Target, a glycosyltransferase family 2 protein from Klebsiella pneumoniae: MSDKRPLLSIIIPVFNNELYIKQTLTSVFEQIDNDVEVIIVNDGSTDNSAALIQKAIDEYQGTGDLHLLASKMLAYP

Starting binder, a 119-residue nanobody: QVQLVESGGGLVQAGGSLRLSCGASGTDFILDNMGWYRQASGKQRELVASISIDGTTNYADSVKGRFTISRDNAKNTVYLQMNSLKPEDTAVYYCKATERRGSRIRFYWGQGTQVTVSS

This is the structural model for those sequences.
Amino acid sequence: MSDKRPLLSIIIPVFNNELYIKQTLTSVFEQIDNDVEVIIVNDGSTDNSAALIQKAIDEYQGTGDLHLLASKMLAYP
Amino acid sequence: QVQLVESGGGLVQAGGSLRLSCGASGTDFILDNMGWYRQASGKQRELVASISIDGTTNYADSVKGRFTISRDNAKNTVYLQMNSLKPEDTAVYYCKATERRGSRIRFYWGQGTQVTVSS
Repeated sequence: MSDKRPLLSIIIPVFNNELYIKQTLTSVFEQIDNDVEVIIVNDGSTDNSAALIQKAIDEYQGTGDLHLLASKMLAYP
Repeated sequence: QVQLVESGGGLVQAGGSLRLSCGASGTDFILDNMGWYRQASGKQRELVASISIDGTTNYADSVKGRFTISRDNAKNTVYLQMNSLKPEDTAVYYCKATERRGSRIRFYWGQGTQVTVSS
């Protein structure tokens, strides 16, 4: 009936960050608990960022919610 | 609320086989990624195998060729066929499932089922 509400939302914008994004997400995931949600915004990356984000999400073993937003629609002229 | 229930664990001799099942209840959606992790006594929990909603699989190197993951999307059920079992496969096996609703990704874990492989 009642939904869990996070005490904190961490927003991680990503653009063409294939060199570091996996390490960044892994470090964040190791430091948060179940009261923290992580919001990942992939801002139209053209490198391997999207695949590396998905790998990090798949490896997440915590209990807090994750959110993944793709910004192709947001790059609207 | 999504709940995962594992079954099929037990005691088996080396070289034998077991089939694990994990059924999900509490949702009308087909769950996204489903999979199996294991944790041996005193060790970190590790991925064994996962399968996406479209059937794409991923296996730990230690189980490739011996374990096969499959799923029945209509039942929100994932299976792990474990063949050629070795004593080092002894662990508690946990089911994990991902629920995706729009941008939200939520994770659920089962209670675990013990697998013991005797030499």

The site comprised a helical stretch of the target (Q54, K55, I57, D58, E59), a loop (Y60, Q61) and a strand (D65 to L69). Residues are numbered sequentially along each chain, not by an antibody scheme. None of these binders was made or tested; all structures and binding effects were computed.

The binder's CDR3 initially lay along the target strand, with backbone hydrogen bonds from S103 to target L68 and from I105 to target L66. Binder I105 and F107 rested against target I57 and L66, while framework Y37 and W109 met target Q61. Each variant was compared with the best design so far, called the parent sequence.

With R to Y at position 100 and R to F at position 106 in place, predicted binding fell sharply. Within CDR3, R100 had only grazed target Q54 and L68, whereas R106 had formed a salt bridge with target D65. Phenylalanine cannot supply that charge, but the variant had no reliable bound arrangement, and the two effects could not be separated.

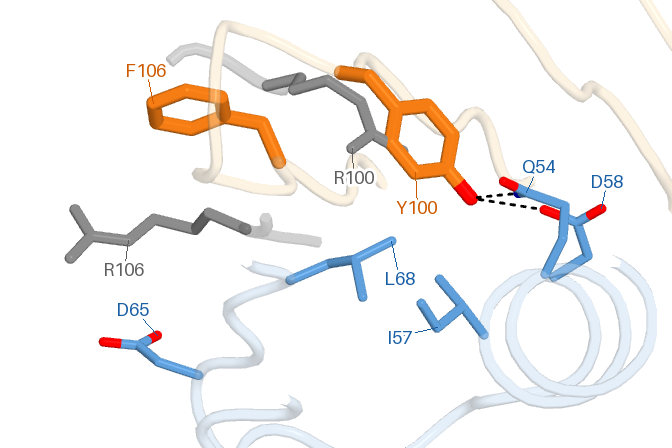
R to Y at 100 and R to F at 106 near target Q54, D65 and L68, with old side chains gray, new ones orange and target residues blue. Throughout, dashed lines are the polar contacts of just the one model drawn; the text goes by what most predictions agree on, which may be fewer bonds.

Under the variant with S to Q at CDR3 position 103, interaction with the target was predicted to be disfavoured. Glutamine kept serine's backbone hydrogen bond to target L68 and its contact with L69, so the contacts did not explain the loss.

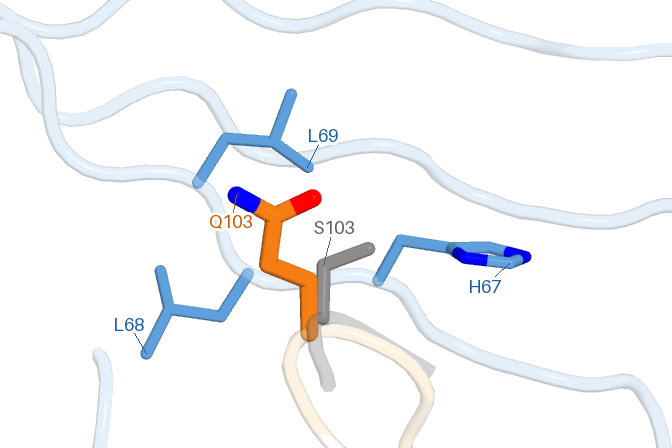
S to Q at 103 beside target H67, L68 and L69.

The CDR3 pair of K to R at position 96 and R to Y at position 100 was classed as affinity-enhancing in the prediction. K96 had hydrogen-bonded to the backbone of target D58 and Y60, and R96 reached I57 as well. Arginine's broad guanidinium group can donate to several carbonyls at once, which probably suited this spot where the helix gives way to the loop. Y100 replaced a glancing contact with a hydrogen bond to target Q54 and packing against L68.

Elsewhere, binder N33 gained contact with target Q54, and both N33 and S50 hydrogen-bonded to target D58. The salt bridge to target D65 now came from binder R104 instead of R106. Neither mutation could take sole credit, and both entered the parent sequence. Since Y100 was tolerated here, F106 became the likelier culprit in the first variant.

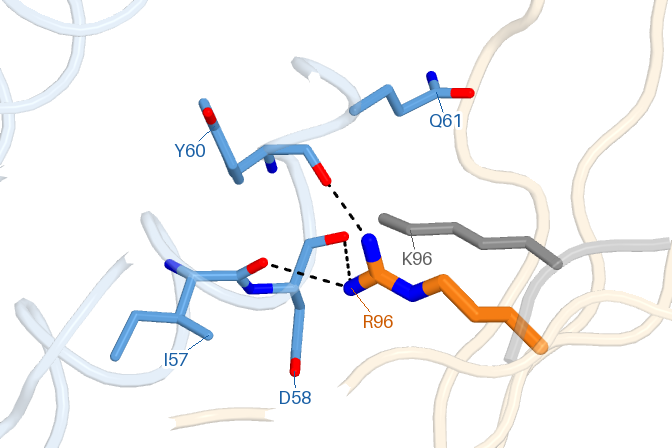
K to R at 96 beside target I57, D58, Y60 and Q61.

Changing R to Y at CDR3 position 104 brought a large loss in predicted affinity. Tyrosine still lay against target H67 but could not keep arginine's salt bridge to D65, and binder I105 lost touch with target I57. The positive charge seemed to matter more than the packing.

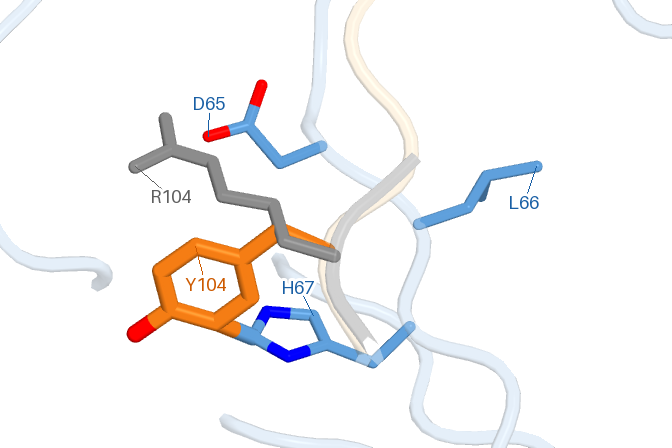
R to Y at 104 beside target D65, L66 and H67.

What happened with N to Q at position 58 and R to N at position 104 was that predicted binding went far down. Binder N58, in CDR2, had touched target K55, but no dependable pose emerged for the variant. Losing the charge opposite target D65 was again a plausible cause, though Q58 may have contributed.

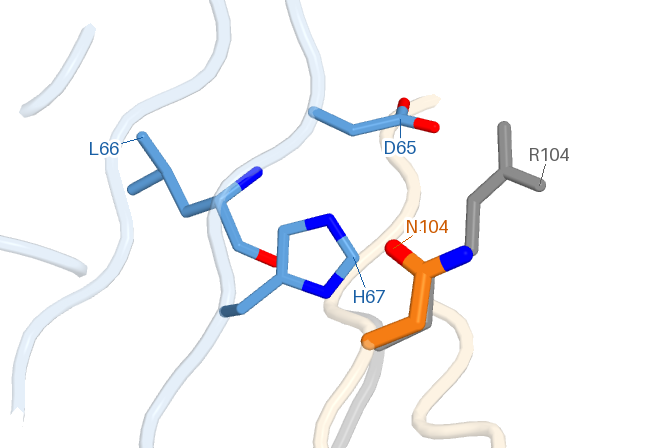
R to N at 104 beside target D65, L66 and H67.

With R to V at both positions 96 and 106, modelled binding dropped steeply. The complex could not be placed with confidence. R106 had no stable target contact in the parent sequence, so suspicion fell on position 96, where a valine side chain has no hydrogen bonds to offer the target backbone.

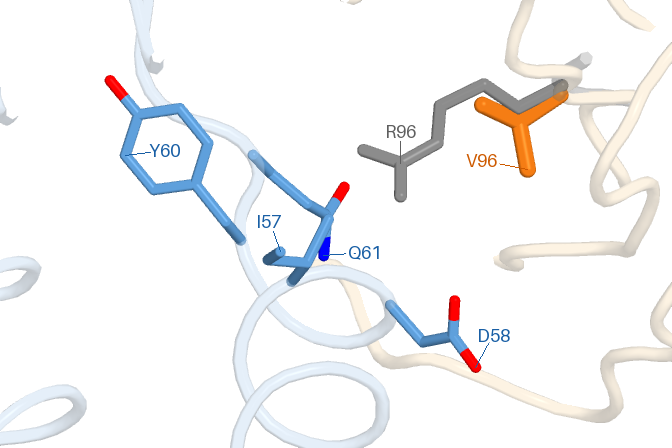
R to V at 96, laid onto the parent's pose, near target I57, D58, Y60 and Q61.

Under N to G at position 33 and F to Y at position 107, the predicted interaction was strongly disfavoured. In CDR1, glycine gave up asparagine's contact with target Q54 and hydrogen bond to D58. In CDR3, Y107 only brushed target I57, Y60 and L66, where phenylalanine had nestled, and binder I105 lost target H67. A hydroxyl may fit poorly in that hydrophobic patch, but either mutation could have driven the result.

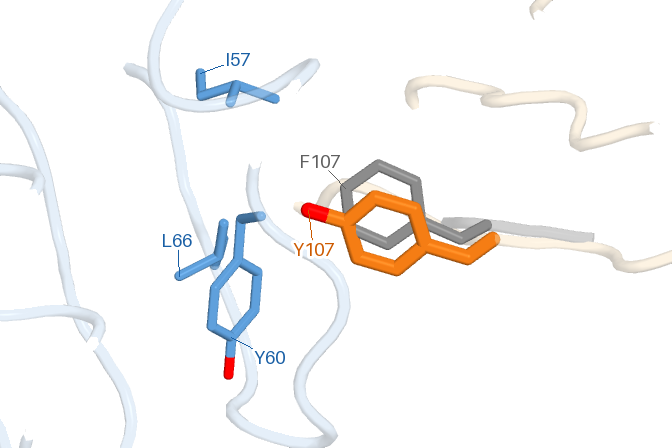
F to Y at 107 beside target I57, Y60 and L66.

The mutant with I to D at position 105 and R to W at position 106 was predicted to be strongly affinity-reducing. It yielded no trustworthy pose. I105 had packed against target I57, L66 and H67 while pairing with the L66 backbone. A carboxylate would be costly to bury there, although the bulky W106 could not be excused.

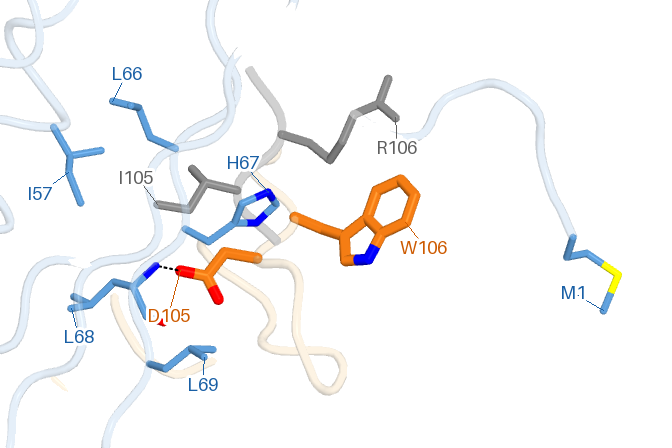
I to D at 105 and R to W at 106 near target I57, L66, H67 and L68.

Y to W at position 100, assessed against the target, gave a large computed loss in affinity. Tryptophan still covered target L68, but tyrosine's hydrogen bond to target Q54 was gone, and binder S103 and I105 both lost their contacts with target H67. An aromatic ring alone was evidently insufficient; tyrosine's hydroxyl and slimmer shape probably both helped.

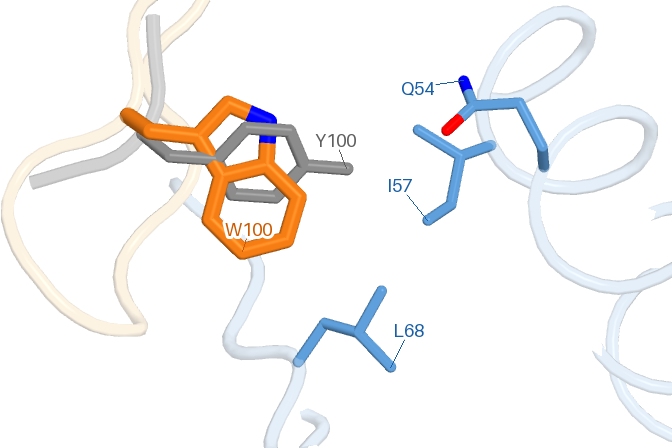
Y to W at 100 beside target Q54, I57 and L68.

When R to Y at position 96 was combined with S to F at position 103, predicted binding went down heavily. No convincing complex was found. Tyrosine could hardly reproduce arginine's fan of hydrogen bonds, and phenylalanine lacked the hydroxyl of S103, which in this parent sequence hydrogen-bonded to target H67. Either change might have been enough.

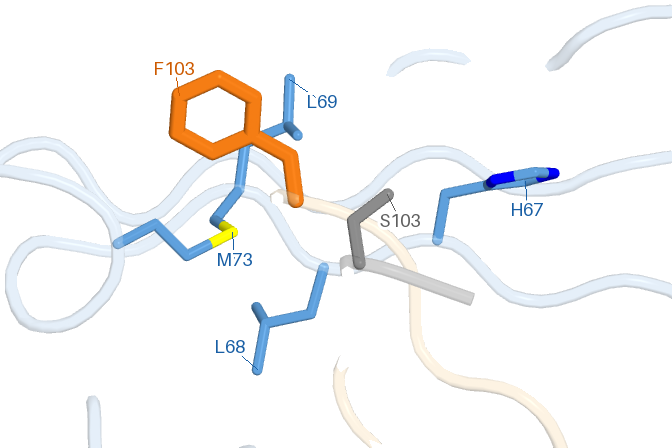
S to F at 103 beside target H67, L68 and L69.

With S to D at position 103 and R to F at position 104 in place, expected binding fell a long way. The binder's placement became uncertain. Together the mutations removed the partner of target D65 and added a negative charge, plausibly a poor match for a strand that already carried an acid.

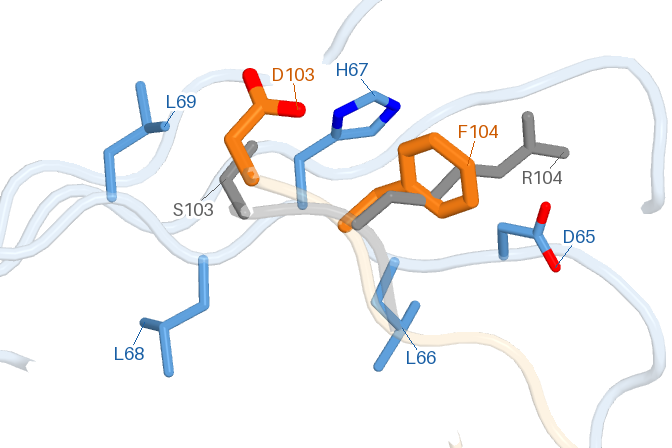
S to D at 103 and R to F at 104 along target D65 to L69.

Under R to K at position 96 and S to G at position 103, the modelled interaction was heavily disfavoured. There was no reliable pose to inspect. Lysine had been compatible with docking in the starting design, which hinted at glycine, a residue that removes the hydroxyl and loosens the backbone. The pairing left that unproven.

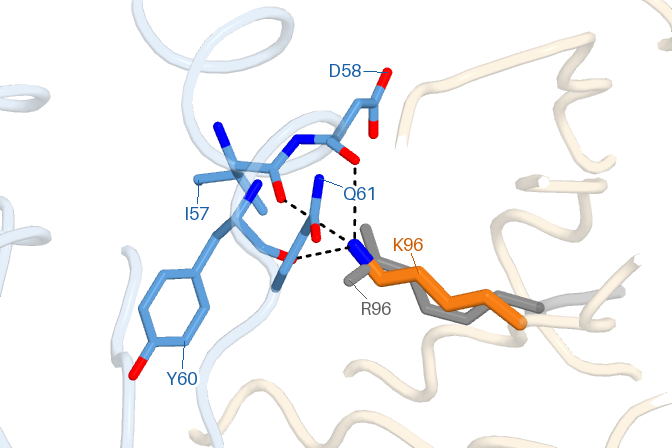
R to K at 96 beside target I57, D58, Y60 and Q61.

The combination of R to S at position 96 and F to Y at position 107 was classed as strongly affinity-reducing by prediction. It settled into no clear arrangement. Serine was probably too short to reach the target carbonyls, and Y107 again brought a polar group to the hydrophobic patch, though it was never tried alone.

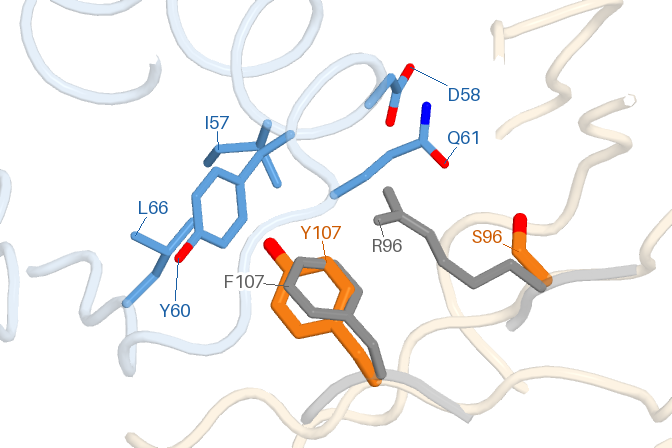
R to S at 96 and F to Y at 107, laid onto the parent's pose, near target I57, D58, Y60 and L66.

The variant with F to P at position 107 showed a large loss in predicted affinity. Proline kept target Y60 but traded I57 and L66 for T63 and G64. Binder N33, R45 and S50 lost interactions with target Q54, Q61 and D58, respectively. Binder R104 and R106 gained contacts with target D65, including a salt bridge from R106, but these apparently could not replace a ring filling the hydrophobic patch.

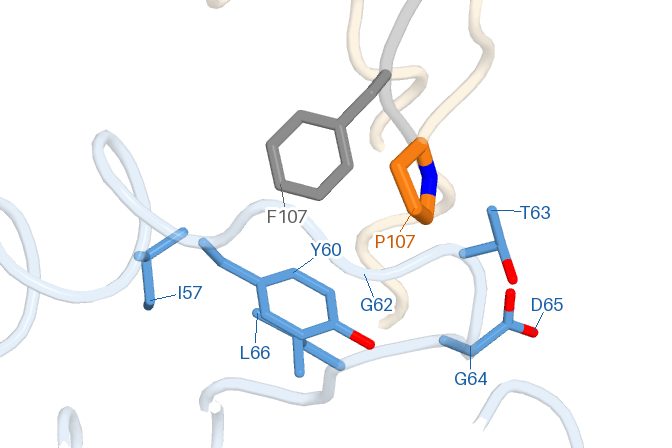
F to P at 107 near target I57, Y60, T63, G64 and L66.

What R to Y at position 104 and I to V at position 105 did to predicted binding was to lower it greatly. The variant lacked a credible pose. Y104 had already been damaging alone, so the result said little about shortening the hydrophobic side chain at 105.

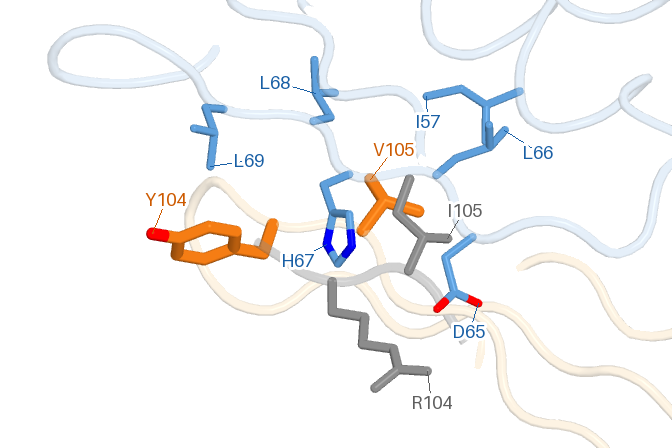
R to Y at 104 and I to V at 105 near target I57, D65, L66 and H67.

With N to W at CDR2 position 58 in place, predicted binding rose. Tryptophan lay against target K55, as asparagine had, while binder S50 lost its packing against target D58 but kept the hydrogen bond. No new partner explained the gain, though a broad indole ring may cover lysine's long aliphatic stem better than a small amide does. W58 joined the parent sequence.

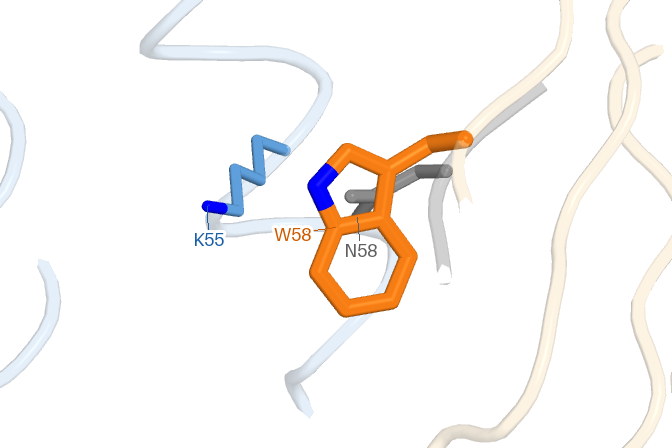
N to W at binder position 58 beside target K55.

Under S to R at position 103, interaction with the target was predicted to be strongly disfavoured. The backbone bond to target L68 and the contact with L69 survived, but the hydrogen bond to H67 did not, and binder Y100 came away from target L68. Taken with the other substitutions here, this suggested that the position suited serine's particular combination of small size and a hydroxyl.

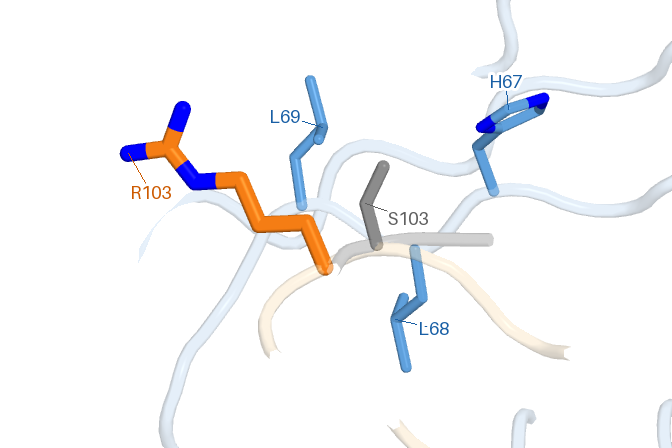
S to R at 103 beside target H67, L68 and L69.

The best design overall carried K to R at position 96, R to Y at position 100 and N to W at position 58. Its predicted binding was far better than that of the start, although the modelled interface was only moderately confident.

Final binder: QVQLVESGGGLVQAGGSLRLSCGASGTDFILDNMGWYRQASGKQRELVASISIDGTTWYADSVKGRFTISRDNAKNTVYLQMNSLKPEDTAVYYCRATEYRGSRIRFYWGQGTQVTVSS

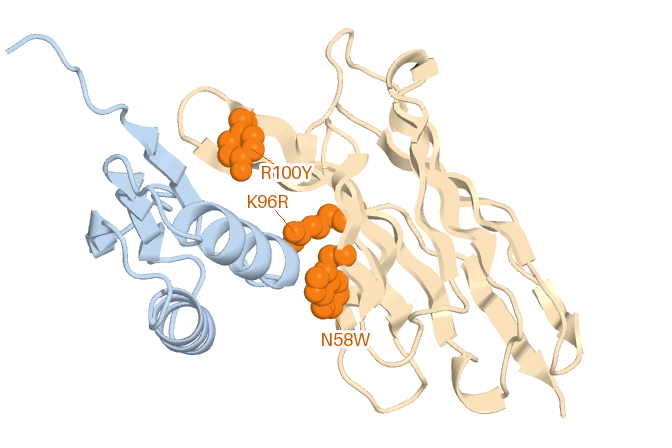
The whole final complex, with the target pale blue, the binder pale orange and the side chains that differ from the start as orange spheres.

For this target, the predictions favoured a CDR3 that paired with the strand backbone at L66 and L68 and covered the patch around target I57 and L66 with hydrophobic side chains, binder I105 and F107. Around that core they favoured serine at 103 for target H67, arginine at 104 for target D65, arginine at 96 for the backbone of target I57, D58 and Y60, and tyrosine at 100 for target Q54 and L68. Outside CDR3, a large aromatic at binder position 58 suited target K55, the small polar N33 and S50 hydrogen-bonded to target D58, and framework Y37, R45 and W109 met target Q61.

The clearest things to avoid, each predicted from a single mutation, were long side chains at 103, trading the charge at 104 for an aromatic ring, tryptophan at 100 and proline at 107. Replacing R96, removing the side chain at 33, or putting polar groups at 105 or 107 also looked unfavourable, but that evidence came only from paired mutations.